Interviewer: The target is a DUF3846 domain-containing protein from Bifidobacterium.

Target sequence: MARNDTIDVLIIEPMKNPRRATIPNTLESLQHAVGGLIERIDLGDPEVDGWCNEEGKINGLAPNRAIRFLEDGPYGRKEEITDIICGTFVITGYDGEGHETSLTKQQADRWEQRFHDPEAIYRTPTGRIGMIPVHVL

Starting binder: DNEFISDAVKQLIELAAANKNFDKESVKKFVKDFASIFASDFIEDGIMSPKEAKKLAKELVAPIAAILKAALKKKKKKQ

Structure prediction before any mutation:
């Protein structure tokens, strides 16, 4: 099928393990999943997109997962938290030509593992962001 | 003092409420990881030496665990 009416995605809710879902391949379905207008999350993989609520931080949605990238510094590269995603977000595939697609099984497995443990995210006394993955079953 | 601990405790309580398989070992691991992150941040900011931060991390484990366990017990009885 060249264009599918549905796509296979990951849905990641605060405080929960990711779940796999099949949703309509529509803007409205993504908006419903995140509870508002969508904003793209750069996950550092050109073949996937993340989608979150664009007003999630403003509207006080619960912190969900931290996004980390390797950052260059004067003493080499290290992983830094560059964003905190608030509220539910969705991971979809991307075809490089402007279309959201189903995640492949391998993509779904990889991203489920990446975000598997829910994260306790809080501010430290020095103003930094603390993040602790919490193993749940 | 209590504000950042309060924030971390809130996050853990919400995680525990959302997940029925959350147990004593999960609390223990969380407390150790929290203390380690706390100490690491102070070393990175130059507030403490690594030796001082390690001592503080060890001293924080028991009080934080006690606070979390008491809060989680109250949450479970809220029916």
């Amino acid at each position: 099928m060249a264009r599918n009416d549905t796509i296979d995605v990951l849905i990641i809710e605060p405080m929960k393990n990711p779940r796999r879902a099949t949703i309509p391949n529509t803007l409205e379905s993504l908006q419903h999943a995140v509870g508002g207008l969508i904003e793209r999350i750069d996950l550092g993989d050109p073949e996937v997109d993340g989608w979150c609520n664009e007003e999630g931080k403003i509207n006080g949605l619960a912190p969900n997962r931290a996004i980390r990238f390797l950052e260059d510094g004067p003493y080499g590269r290290k992983e830094e938290i560059t964003d905190i995603i608030c509220g539910t977000f969705v991971i979809t595939g991307y075809d490089g030509e402007g279309h959201e697609t189903s995640l492949t099984k391998q993509q779904a497995d990889r991203w489920e593992q990446r975000f598997h443990d829910p994260e306790a995210i809080y501010r430290t006394p020095t103003g930094r962001i603390g993040m602790i993955p919490v193993h749940v079953l | 003092d209590n504000e950042f601990i309060s924030d971390a405790v809130k996050q853990l309580i919400e995680l525990a409420a959302a997940n029925k398989n959350f147990d004593k070992e999960s609390v223990k691991k969380f407390v150790k990881d929290f203390a380690s992150i706390f100490a690491s941040d102070f070393i990175e900011d130059g507030i403490m030496s690594p030796k001082e931060a390690k001592k503080l991390a060890k001293e924080l484990v028991a009080p934080i665990a006690a606070i979390l366990k008491a809060a989680l017990k109250k949450k479970k009885k809220k029916q």

Designer: All structures and binding effects here are computed predictions, not measurements.

Interviewer: What does L12Y do in the binder's first helix?

Designer: It is predicted to bind worse. L12 only grazes the target's V134, and with tyrosine the binder has no reliable placement. The ring's polar hydroxyl may suit this nonpolar spot poorly. The starting design remains the baseline.

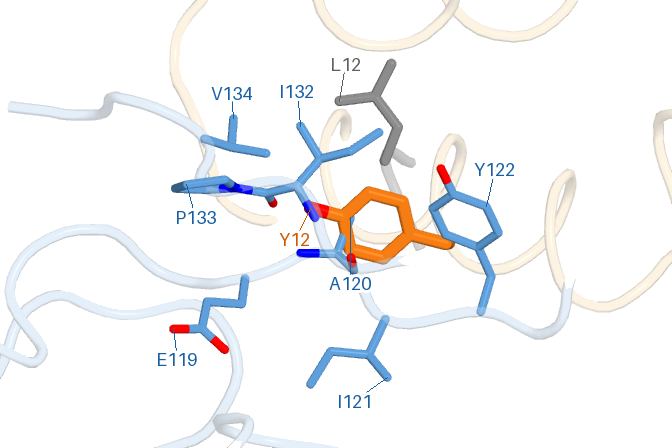
L12Y laid onto the earlier pose near the target's I132 and V134, with the old side chain gray, the new one orange and target residues blue. These views use one predicted model apiece and draw its polar contacts as dashes; some don't hold up in repeat predictions, and the text doesn't count them.

Interviewer: How about D7P and L15N in helix 1, with S26M in helix 2?

Designer: That variant ranks worse, and its pose is uncertain. Originally D7 lies against the target's Y122, S26 brushes its H135, and L15 nestles among its M15, P118, A120 and V134. Asparagine seems too polar for that patch, and proline can disrupt a helix, but the effects can't be separated.

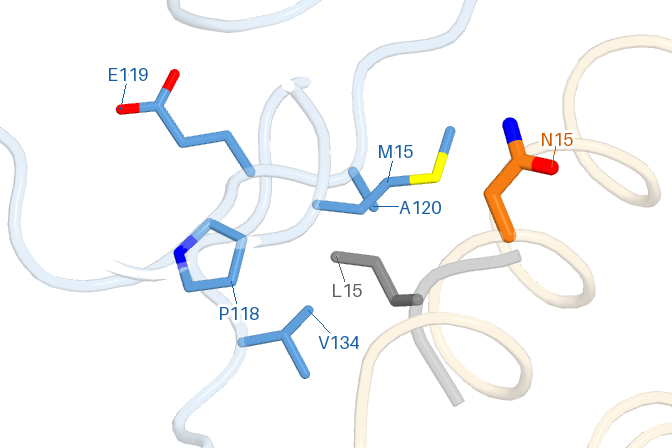
L15N laid onto the earlier pose, beside the target's M15, P118, A120 and V134.

Interviewer: And reversing a charge in helix 2 with E44R?

Designer: It ranks about level, so E44 stays. Glutamate forms salt bridges with the target's K78 and R128, while arginine puts a like charge beside R128. The binder's D41 gains hydrogen bonds to the target's T124 and T126, which may compensate.

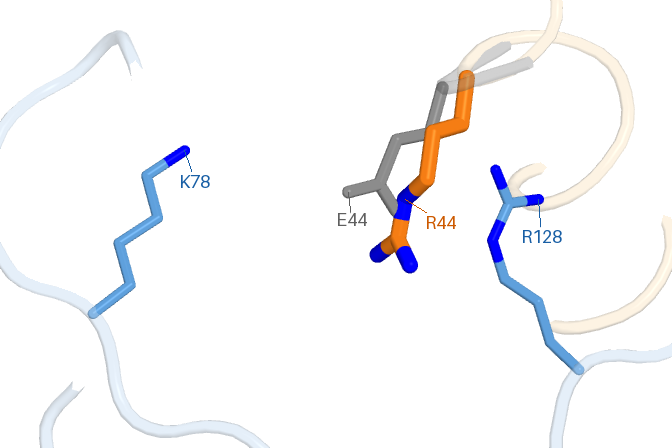
E44R with the target's K78 and R128.

Interviewer: What happens with F4L, L15A and D41S together?

Designer: They are predicted to diminish binding, and no dependable pose emerges. In the baseline, F4 rests on the target's T124 and P125, L15 fills the nonpolar patch, and D41 leans on the target's R128. All three side chains shrink, so lost contact surface is a plausible cause.

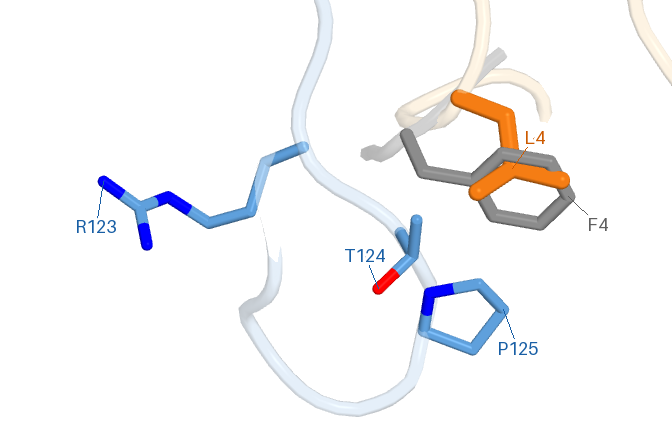
F4L near the target's R123, T124 and P125.

Interviewer: What about L15I alone?

Designer: It is predicted to bind better and becomes the baseline. Isoleucine keeps leucine's contacts with the target's M15, P118, A120 and V134, and adds E119. The two are equally large and similarly hydrophobic, so branching nearer the backbone probably gives a closer fit.

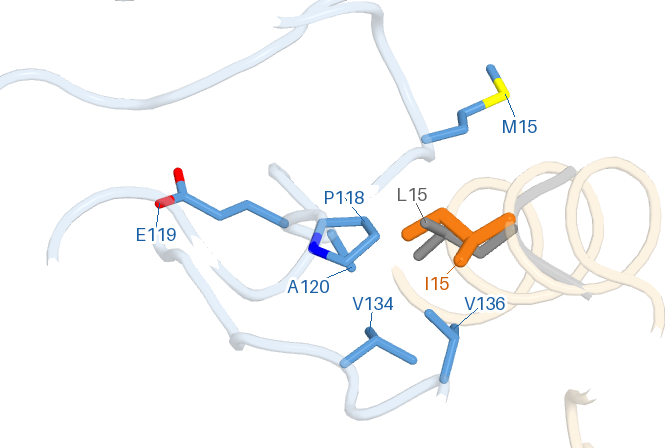
L15I among the target's M15, P118, E119, A120 and V134.

Interviewer: How do F4P, A18V and S26V fare?

Designer: They score above the baseline, and all are carried forward. Proline, which is tolerated near a helix's start, keeps contact with the target's T124 and P125 and adds Y122. Farther along helix 1, V18 reaches the target's K16 as well as the M15 that alanine touches. V26 gives up serine's hydrogen bond to the target's H135 backbone and only skims that region. Broader packing may explain the gain, though no single substitution can claim it.

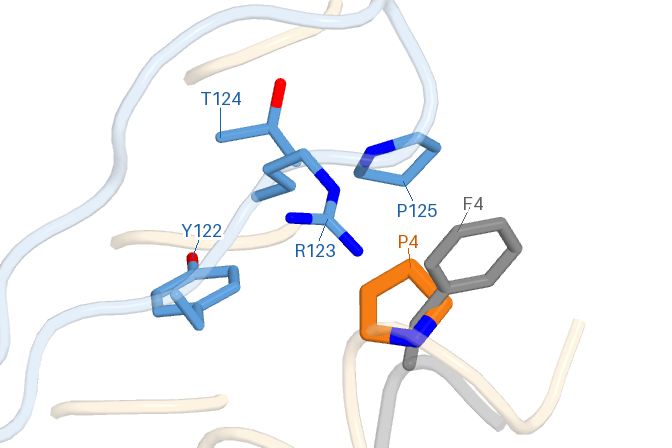
F4P beside the target's Y122, T124 and P125.

Interviewer: And A8V in helix 1 with I43L in helix 2?

Designer: The pair ranks worse. Position 8 meets the target's Y122 either way, and position 43 makes no lasting contact. Some contacts appear elsewhere, but the binder's I15 loses the target's A120. The bulkier valine may be nudging helix 1 aside.

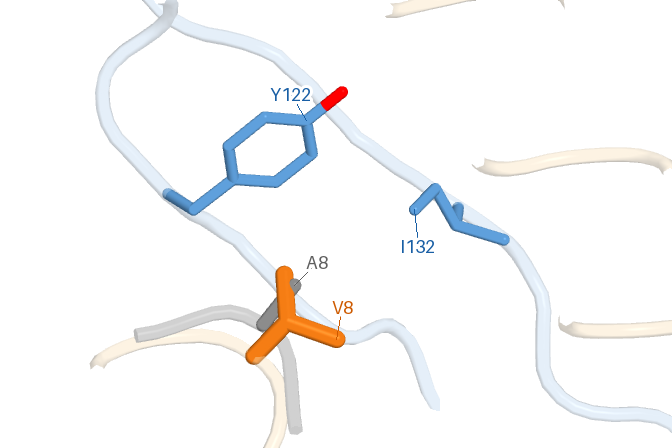
A8V near the target's Y122 and I132.

Interviewer: What does a ring in helix 2 do, with I37F?

Designer: The ranking hardly moves, and I37 stays. Both residues lie against the target's I132, so the extra hydrophobic bulk finds no new partner.

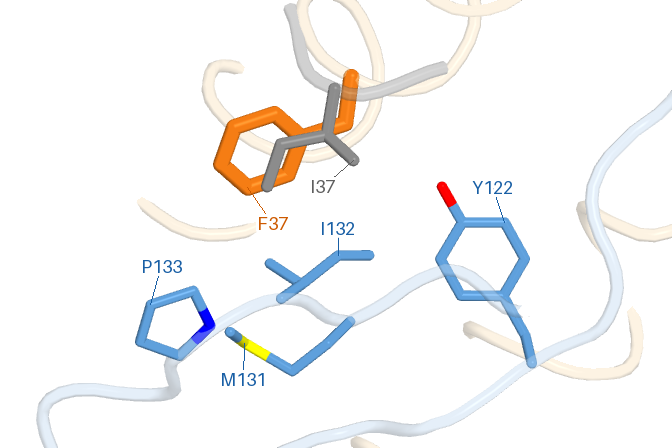
I37F with the target's Y122 and I132.

Interviewer: What about I15V?

Designer: It is predicted to bind worse. Valine holds on to the target's M15, P118 and V134 but loses E119 and A120. It branches like isoleucine but is a carbon shorter, apparently too short to span the patch.

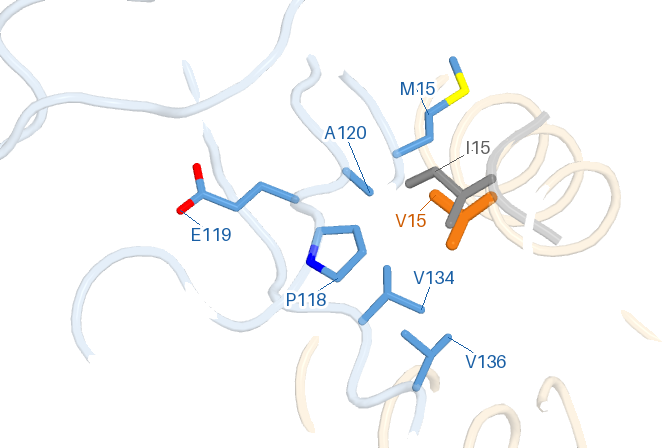
I15V among the target's M15, P118, E119, A120 and V134.

Interviewer: How does Q11R in helix 1 work with F38S in helix 2?

Designer: The variant scores below the baseline. Arginine touches the target's A120 just as glutamine does, but serine forfeits F38's contact with the target's P125. The binder's E44 also loses its salt bridge to the target's K78. Aromatic rings pack well on proline, so I suspect F38S, though it isn't isolated.

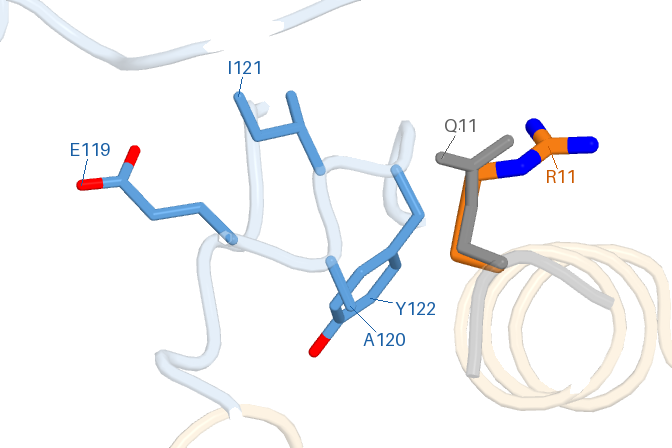
Q11R near the target's A120 and I121.

Interviewer: And I15F with I43V?

Designer: Together they are predicted to diminish binding. Phenylalanine reaches the same target residues as isoleucine, and position 43 still has no steady partner. However, the binder's A8 loses the target's Y122, and its L12 loses the target's V134. The larger ring may prop helix 1 away from the surface.

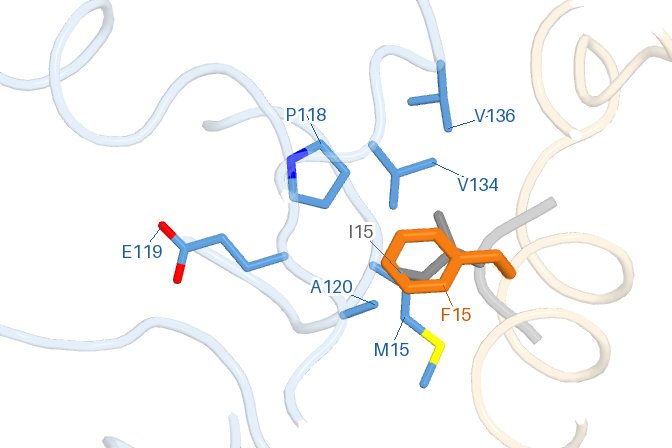
I15F among the target's M15, P118, A120 and V134.

Interviewer: What comes of E3D in helix 1, with D33Y and I43V in helix 2?

Designer: That combination ranks far worse. Positions 3 and 43 have no steady target contact before or after. Y33 settles onto the target's I132 and P133, which aspartate only brushes, while the binder's I37 loses I132. Tyrosine may crowd its neighbour, but the contacts don't explain so large a drop.

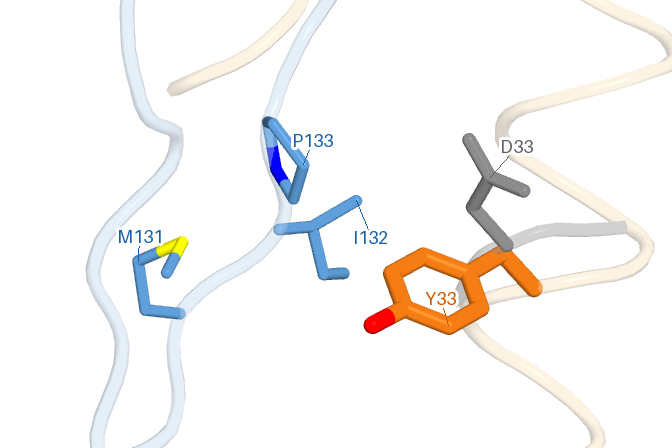
D33Y beside the target's I132 and P133.

Interviewer: How about L12F with I37N?

Designer: This variant is predicted to boost binding, and it becomes the baseline. F12 lies on the target's V134, as leucine does, while the binder's F30 loses that contact. N37 keeps isoleucine's contact with the target's I132 and adds packing and a hydrogen bond with Y122, which also bonds to the binder's F38 backbone. An amide plausibly suits the tyrosine's hydroxyl, although the two substitutions share the credit.

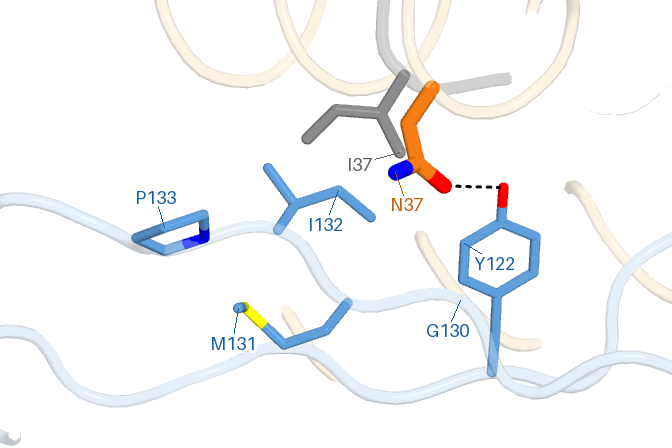
I37N near the target's Y122 and I132.

Interviewer: What do Q11Y, N19T and V26T do?

Designer: They score far below the baseline. Y11 reaches beyond the target's A120 to P63 and I121, and T26, like valine, is barely in contact. At the end of helix 1, T19 still touches the target's V136 but lacks asparagine's hydrogen bond to the target's M15 backbone. The binder's N21 and F38 lose hydrogen bonds too, so the added packing seems a poor trade.

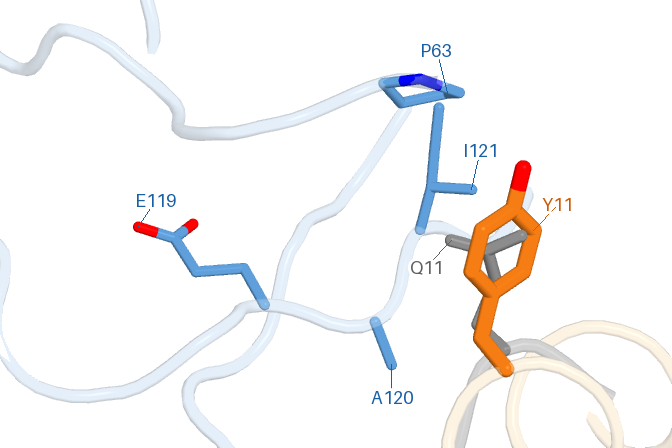
Q11Y with the target's P63, A120 and I121.

Interviewer: And A71G, in helix 3?

Designer: It ranks about the same, so alanine stays. Neither residue makes steady contact with the target, which fits the lack of change.

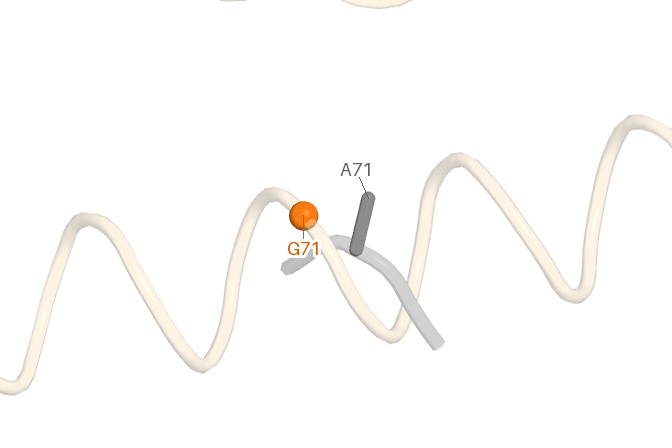
A71G, with no target residue close enough to be drawn.

Interviewer: What about K29Q and D41E in helix 2, plus D45E in the following loop?

Designer: The variant is predicted to bind worse. Q29 grazes the target's H135, where lysine has no steady contact. Both acids keep their salt bridges to the target's R128, and E45 adds contact with T126. But E41 lacks aspartate's hydrogen bond to the T126 backbone, and the binder's P4 and N37 lose the target's Y122. The longer acids may shift the fit.

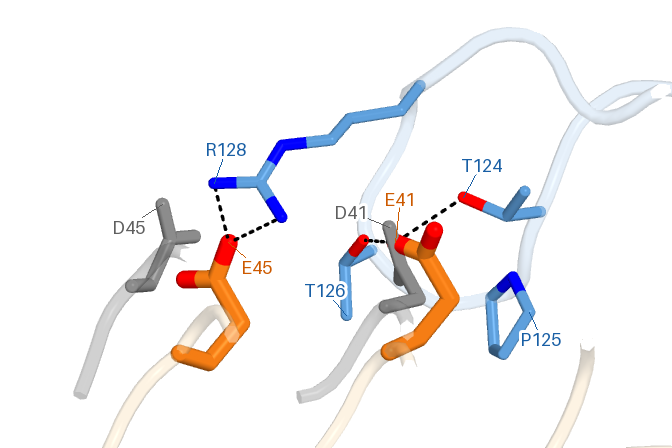
D41E and D45E near the target's T124, T126 and R128.

Interviewer: How does D41E do by itself?

Designer: It ranks worse. In this baseline, D41 hydrogen-bonds to the target's T124 and T126 and to the T126 backbone, and pairs with R128. Glutamate keeps the salt bridge and the T126 side-chain bond but loses the other hydrogen bonds, and the binder's hold on the target's Y122 loosens. The charge is unchanged, so length appears to matter.

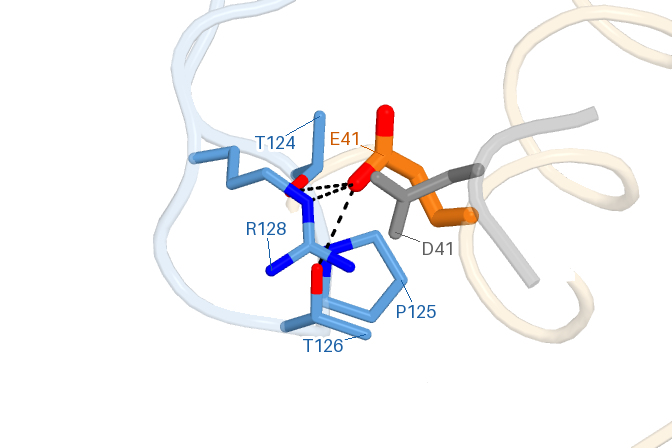
D41E beside the target's T124, T126 and R128.

Interviewer: And N21F in the first loop, S40Q in helix 2 and P50Y in helix 3?

Designer: These score below the baseline. N21 hydrogen-bonds to the target's V136 backbone, whereas phenylalanine can only rest against that residue. Positions 40 and 50 make no steady contact in either form, and the binder's F38 loses its backbone bond to the target's Y122. The missing bonds may be responsible, though effects on the fold are possible.

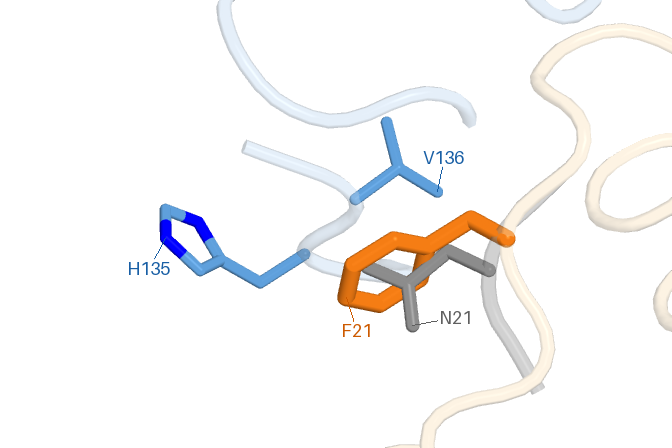
N21F near the target's H135 and V136.

Interviewer: What happens with E14Q in helix 1 and D41N?

Designer: Binding is predicted to diminish. Position 14 touches the target's M15 either way. N41 gains a hydrogen bond to the target's Y122 but gives up those to T124 and T126 and the salt bridge with R128. The binder's F42 also slips off the target's P125. Asparagine is about aspartate's size, so the lost charge is a likely cause, though E14Q may contribute.

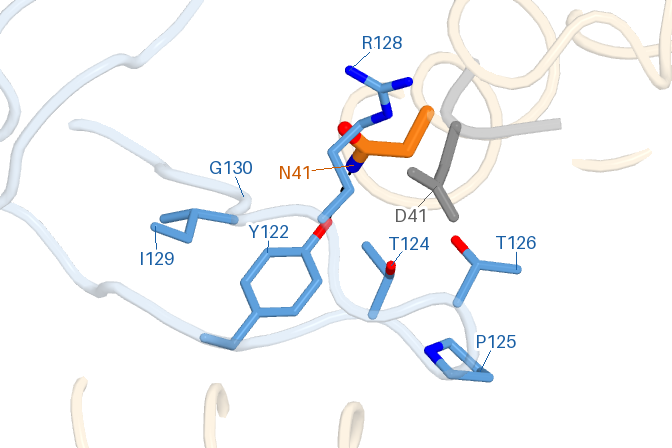
D41N among the target's Y122, T124, T126 and R128.

Interviewer: Which design is best overall?

Designer: The one carrying F4P, L12F, L15I, A18V, S26V and I37N. It ranks far better than the start, and its interface is predicted with confidence.

Final binder: DNEPISDAVKQFIEIAAVNKNFDKEVVKKFVKDFASNFASDFIEDGIMSPKEAKKLAKELVAPIAAILKAALKKKKKKQ

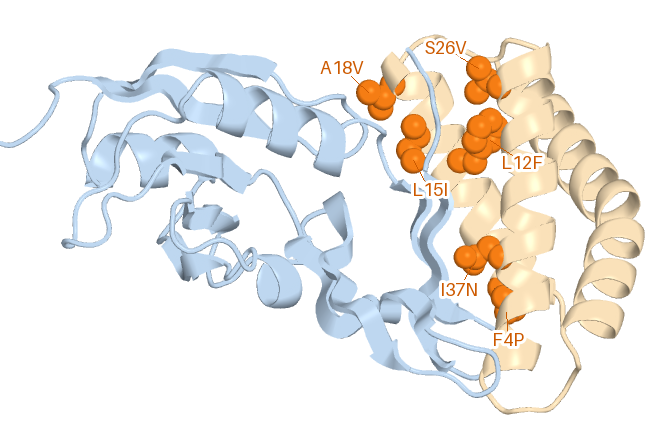
The final complex, with the target pale blue, the binder pale orange and side chains that differ from the start as orange spheres.

Interviewer: What does this target want from a binder?

Designer: The predictions favor nonpolar packing secured by well-placed polar groups. On helix 1, they favor isoleucine at position 15 for the target's patch of M15, P118, A120 and V134, over leucine or the shorter valine. P4, F12, V18 and V26 belong to favorable combinations, without individual proof. Asparagines at 19 and 21 supply hydrogen bonds to the target's backbone.

On helix 2, the favored design sets F30 and F34 against the target's I132, F38 and F42 against its P125, and N37 beside its Y122. Position 41 calls for a short acid that reaches the target's T124, T126 and R128. D45 also pairs with R128, while the charge at 44 seems less important.

The predictions argue against tyrosine at 12 and glutamate at 41. Less directly, they discourage a polar, tiny or aromatic residue at 15, a neutral one at 41, removing the ring at 38, and trading hydrogen bonds for bulk.